# Editing a minibinder against RecX

The target was the regulatory protein RecX from Clostridioides difficile.

Target sequence: MKDKNKALKILYHADKSEKKLKEKLSSEFDENIIERVIDFLKSYNLVNDSVLAQKIVNTNVNLNKCGKNRIKQNLYNKGINRSTINEAVSELDKDTEFE

Starting minibinder, 94 residues: PGVEEVFKTDEERLAALKALFDQLDEMVDSGASEEEQKEALRAILELLAAIRSEEIRRMVKRAVRRIGRKMRRKMGGRNPEAMRMMRRAEEALQ

All structures and binding effects described here were predicted by computation, not measured.

## L20K and Q23S

The starting design was the first template, the best design so far. Its Leu20 packed against target Leu41, and its Gln23 hydrogen-bonded to the backbone of target Lys16 and Leu46, all from helix 1. Predicted binding after L20K and Q23S was much weaker. No reliable pose emerged; a charge beside target Leu41 may have been costly, though the edits were not separated.

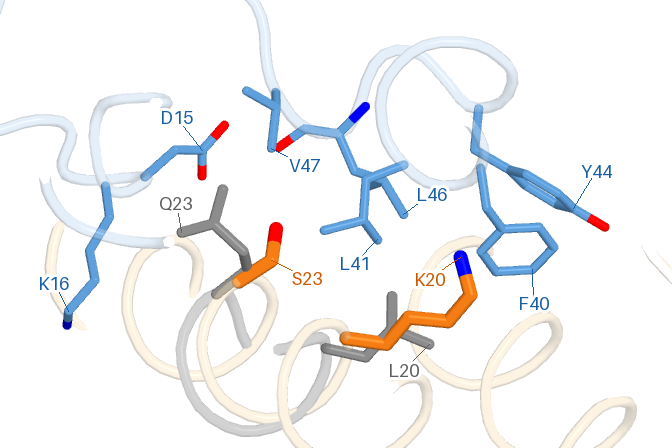
L20K and Q23S, overlaid on the template's pose near target Lys16, Leu41 and Leu46, with old side chains gray, new ones orange and target residues blue. Only one of the repeated predictions is pictured each time, with dashes for its possible hydrogen bonds; the description keeps to bonds found in a majority of the models.

## A15Y and A40M

Binder Ala15 touched target Phe29, and Ala40, on helix 2, touched target Leu46. The binder bearing A15Y and A40M was predicted to engage RecX less tightly than the template. Its placement was uncertain, so crowding by either larger residue remained a guess.

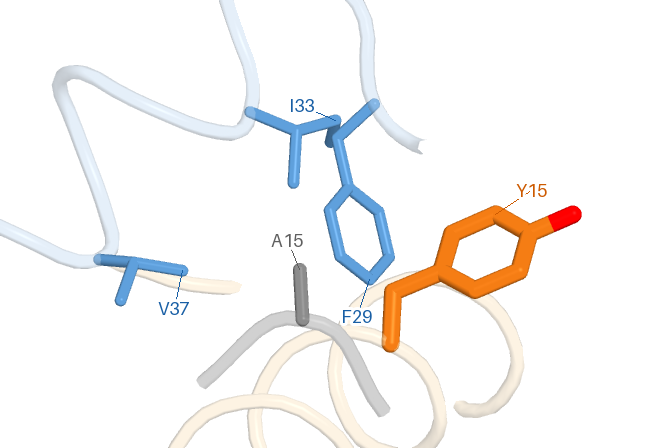
A15Y with target Phe29, Ile33 and Val37.

## A15F and E39Y

Besides binder Ala15 on target Phe29, this variant changed Glu39, which lay against target Tyr44 and Leu46. It behaved as a compromised binder in the model. Phe15 reached target Leu25, Phe29, Ile33, Ile34 and Val37, while Tyr39 turned to target Lys4 and Leu8. Binder Ala16 lost target Val37, suggesting that the added bulk disturbed the existing fit.

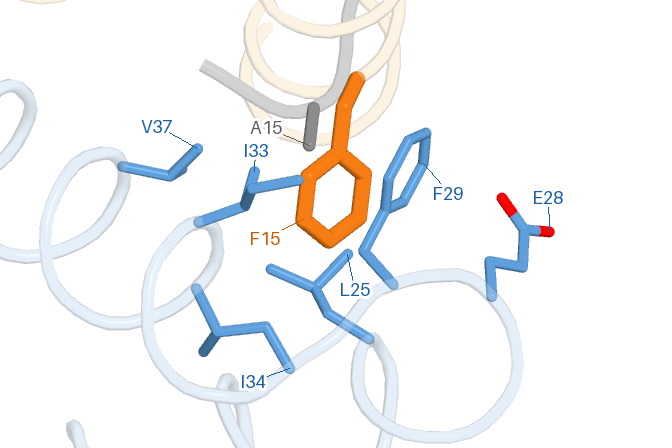
A15F among target Leu25, Phe29, Ile33, Ile34 and Val37.

## F7D and A19W

Binder Phe7, in the N-terminal loop, rested on target Arg36, Val37 and Phe40; Ala19 grazed target Leu21, Leu25, Val37 and Leu41. When F7D and A19W were introduced, the modelled complex was far weaker. It had no dependable pose. Losing the aromatic packing and forcing an indole into a tight space were both plausible causes.

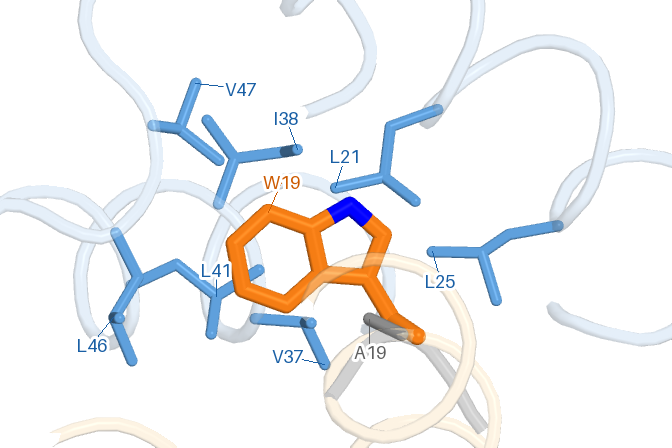
A19W, overlaid on the template's pose beside target Leu21, Leu25, Val37 and Leu41.

## Q23L and E26S

Binder Gln23 bonded to the target backbone, while Glu26 touched target Ala14 and formed a salt bridge with target Lys16. Bearing Q23L and E26S, the binder was predicted to bind more strongly, and it became the template. Leu23 packed against target Lys16, Leu21 and Leu41; Ser26 only brushed target Asp15. Nonpolar packing probably outweighed the lost polar bonds, and removing a carboxylate near that aspartate may also have helped.

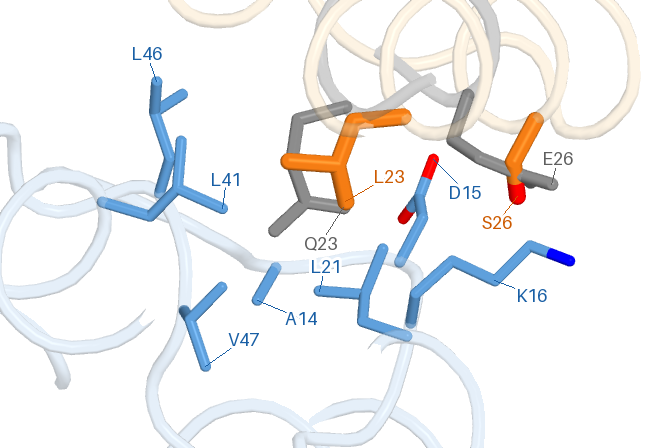
Q23L and E26S near target Asp15, Lys16, Leu21 and Leu41.

## E36A and E39A

On helix 2, binder Glu36 hydrogen-bonded to target His13, and Glu39 lay against target Tyr44 and Leu46. The E36A/E39A variant showed improved predicted binding and became the template. Ala36 still touched target His13, Ala39 kept only marginal contact, and binder Asp22 gained target Lys16. Shedding two charges perhaps lowered the cost of excluding water.

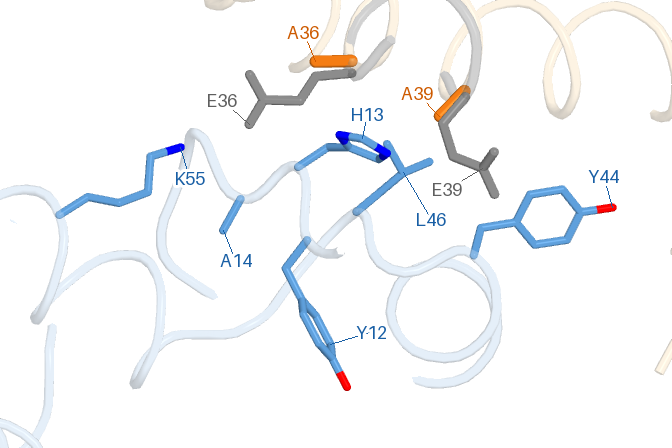
E36A and E39A near target His13, Tyr44 and Leu46.

## L20F and E35I

Binder Leu20 sat on target Leu41, and Glu35 hardly reached target His13. Computed binding after L20F and E35I was weaker. Phe20 spread over target Phe40, Leu41 and Leu46, and Ile35 met target Tyr12. However, binder Ala16, Ala36 and Ala43 lost contacts, as though the new packing had displaced both helices.

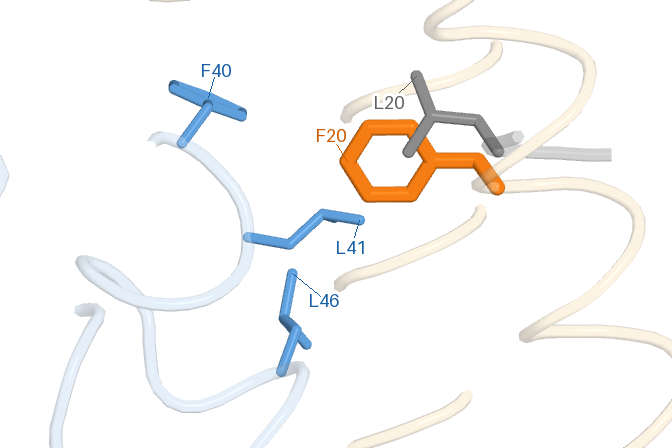
L20F against target Phe40, Leu41 and Leu46.

## V6A and A36V

Binder Val6 touched target Phe40 from the loop, and Ala36 touched target His13. The binder bearing V6A and A36V was expected to engage RecX about as tightly as the template, which was retained. Ala6 kept its contact and made a backbone hydrogen bond to target Arg36; Val36 added target Tyr12. Both sites seemed to tolerate modest changes in size.

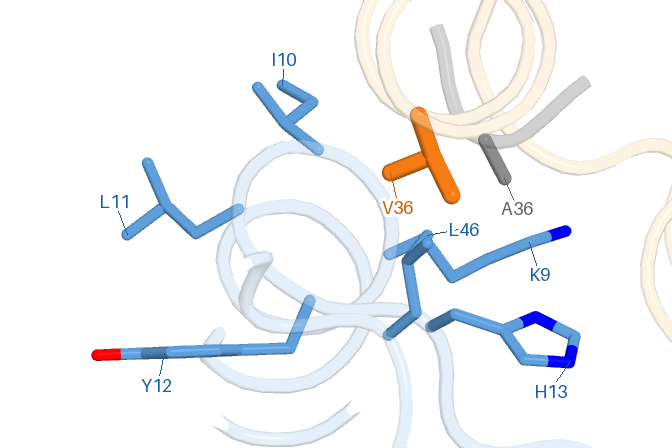
A36V beside target Tyr12 and His13.

## A19Y and A40L

Binder Ala19 sat just short of the target's hydrophobic cluster around Leu21 and Leu41, and Ala40 skimmed target Leu46. Variant A19Y/A40L was modelled as a severely compromised binder. Tyr19 packed on target Leu21, Leu41 and Val47 and bonded to the backbone of target Leu46, but Leu40 found no stable partner. Binder Val3, Lys18 and Asp22 lost contacts, so the ring may have wedged helix 1 away.

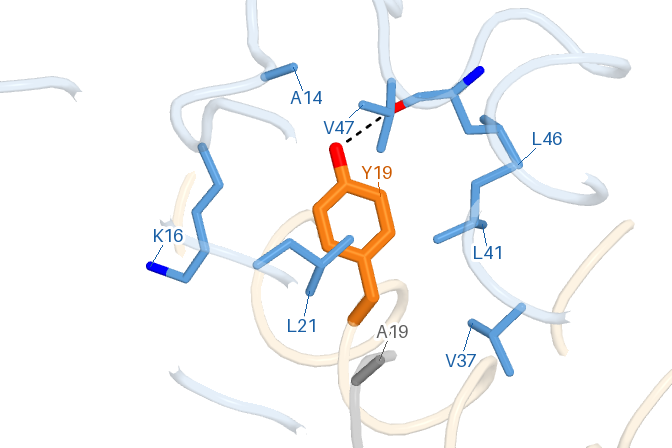
A19Y among target Leu21, Leu41, Leu46 and Val47.

## E11R and L47R

Binder Glu11 lay on target Phe29 and Ile33, and Leu47, on helix 2, on target Phe40. With E11R and L47R introduced, the predicted complex was much weaker. No pose could be trusted. The arginines may have suited these hydrophobic surfaces poorly, or been repelled by nearby target Arg36.

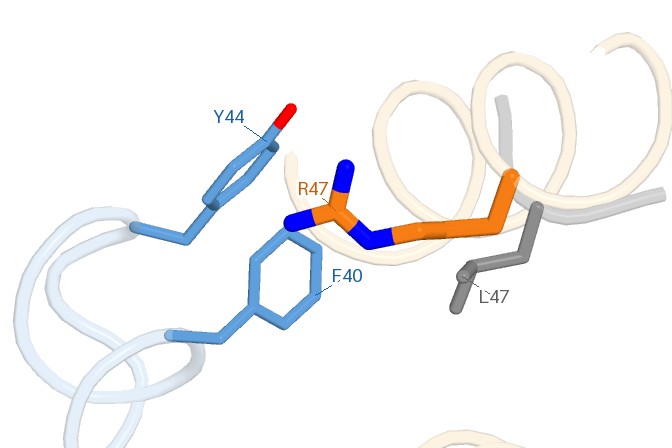
L47R, overlaid on the template's pose near target Phe40 and Tyr44.

## A36S and A43H

Binder Ala36 touched target His13, and Ala43 touched target Phe40 and Tyr44. Bearing A36S and A43H, the binder bound more strongly in the prediction and became the template. Ser36 hydrogen-bonded to target His13, while His43 packed against the same aromatic pair as before. The hydrogen bond to target Tyr44 passed from binder Glu46 to the backbone of Pro1. An uncharged partner for the target histidine and broader ring packing could each have contributed.

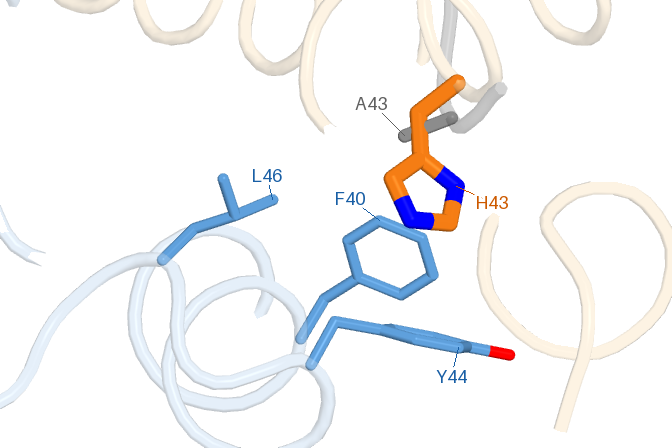
A43H against target Phe40 and Tyr44.

## A19W and L23W

Binder Ala19 now packed on target Leu25, and Leu23 on target Asp15, Lys16 and Leu46. The A19W/L23W variant showed sharply reduced predicted binding. It could not be placed confidently; indoles one helical turn apart probably overfilled the site, consistent with the earlier aromatics at binder position 19.

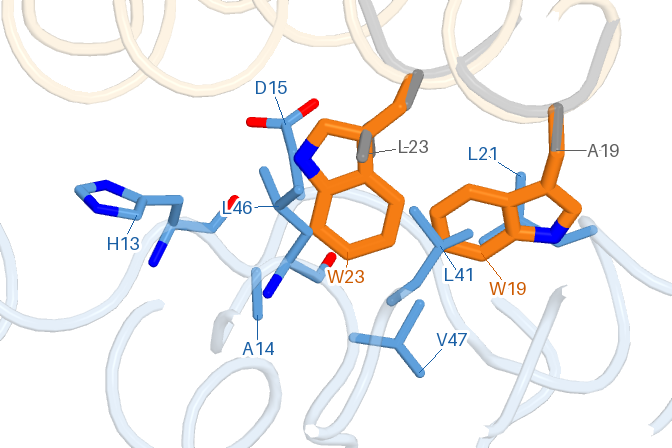
A19W and L23W, overlaid on the template's pose near target Leu21, Leu41 and Leu46.

## E12L and L14D

Early in helix 1, binder Glu12 touched target Ile33 and formed a salt bridge with target Arg36, while Leu14 packed on target Phe29. Predicted binding after E12L and L14D was weaker. Leu12 kept both neighbours without the salt bridge, and Asp14 stayed against target Phe29. A carboxylate on that ring, near target Glu28, was a likely liability.

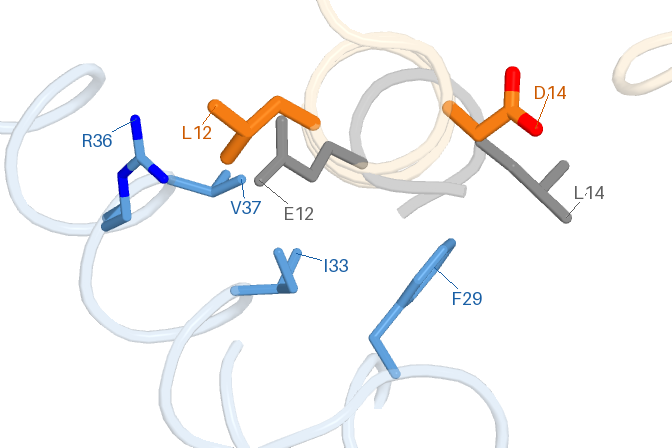
E12L and L14D near target Phe29, Ile33 and Arg36.

## S36G and A39W

Binder Ser36 and Ala39 both touched target His13, the serine also through a hydrogen bond. The binder bearing S36G and A39W was computed to engage RecX less tightly than the template. Trp39 reached target Phe40, Leu41, Tyr44 and Leu46, but Gly36 let go of the histidine. That loss, glycine's poor helix propensity or tryptophan's bulk could have been responsible.

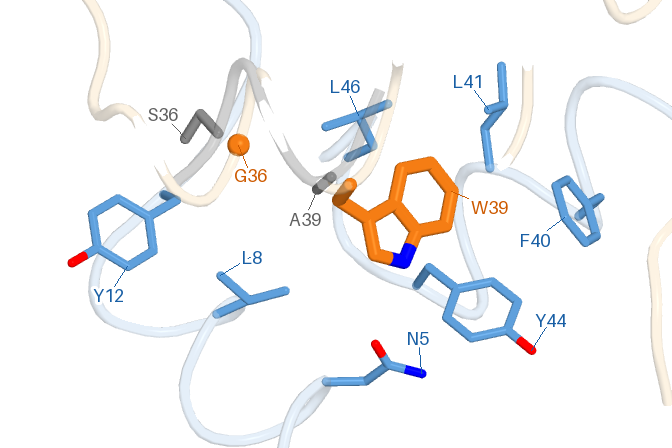
S36G and A39W near target Tyr12, Phe40, Tyr44 and Leu46.

## E12I and S33T

Binder Glu12 paired with target Arg36, and Ser33, between the helices, bonded to the backbone of target Lys9. Variant E12I/S33T was predicted to be roughly equivalent to the template and was not adopted. Ile12 packed on target Ile33 and Arg36, and Thr33 on target Lys9. The salt bridge thus looked dispensable, pointing to L14D as the likelier problem in the E12L/L14D variant.

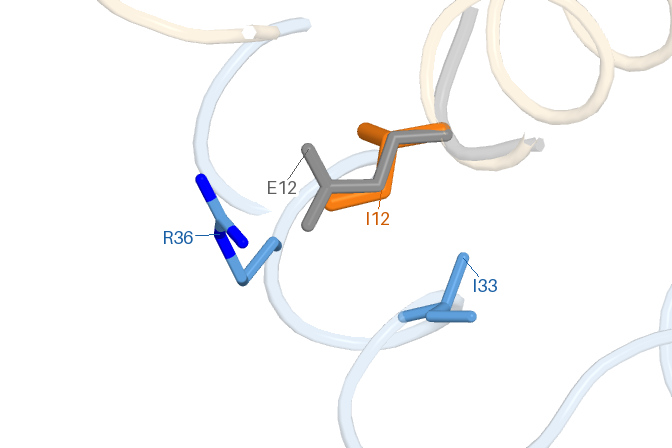
E12I beside target Ile33 and Arg36.

## E12D and A16L

Binder Glu12 again started out paired with target Arg36, and Ala16 only just reached target Val37. When E12D and A16L were introduced, the modelled complex was little different, and the template stood. Asp12 kept the salt bridge, and Leu16 packed on target Val37, Phe40 and Leu41. Binder Val6 and Glu11 lost packing, possibly cancelling the gain.

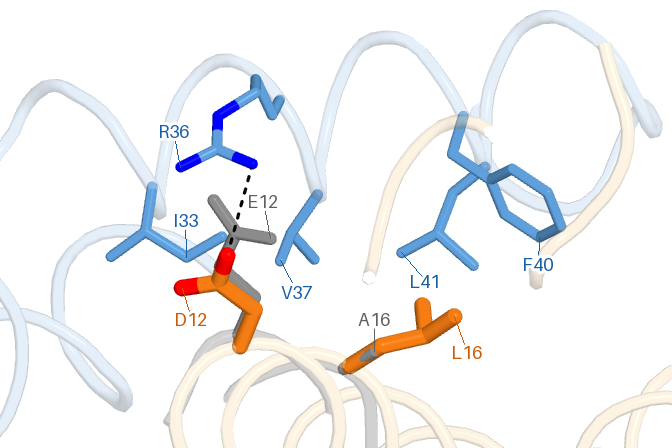
E12D and A16L near target Arg36, Val37, Phe40 and Leu41.

## What the predictions favored

The best design came from the A36S/A43H variant and differed from the start by Q23L, E26S, E36S, E39A and A43H. Its predicted binding was far better, with a confidently modelled interface.

Final sequence: PGVEEVFKTDEERLAALKALFDLLDSMVDSGASEESQKAALRHILELLAAIRSEEIRRMVKRAVRRIGRKMRRKMGGRNPEAMRMMRRAEEALQ

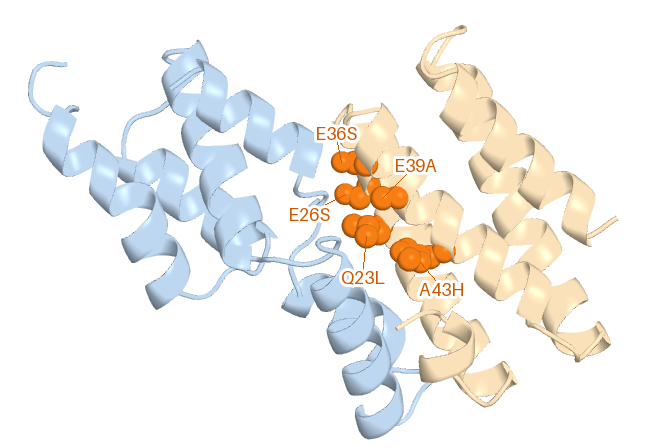
The final complex, with RecX pale blue, the binder pale orange and side chains differing from the start as orange spheres.

Because edits came in pairs, individual preferences remained inferences. The predictions favored nonpolar cover for the target's hydrophobic face: binder Phe7 on target Val37 and Phe40, Leu14 and Ala15 on target Phe29, Ala19 on target Leu25, and Leu20 on target Leu41. Binder His43 supplied a ring against target Phe40 and Tyr44.

Along the target's His13 to Lys16 loop, they favored leucine at binder position 23 and small, uncharged residues in place of glutamates: Ser26 bonding to target Asp15, with Ser36 and Ala39 against target His13. Binder Lys18 and Asp22 made salt bridges to target Glu28 and Lys16, while the one from binder Glu12 appeared optional.

The things to avoid were new charges at binder positions 7, 14, 20 and 47, aromatics at 15, 19, 20, 23 and 39, and longer side chains at 40. Large residues often touched more of RecX, yet the predictions favored a close fit that left neighbouring contacts in place.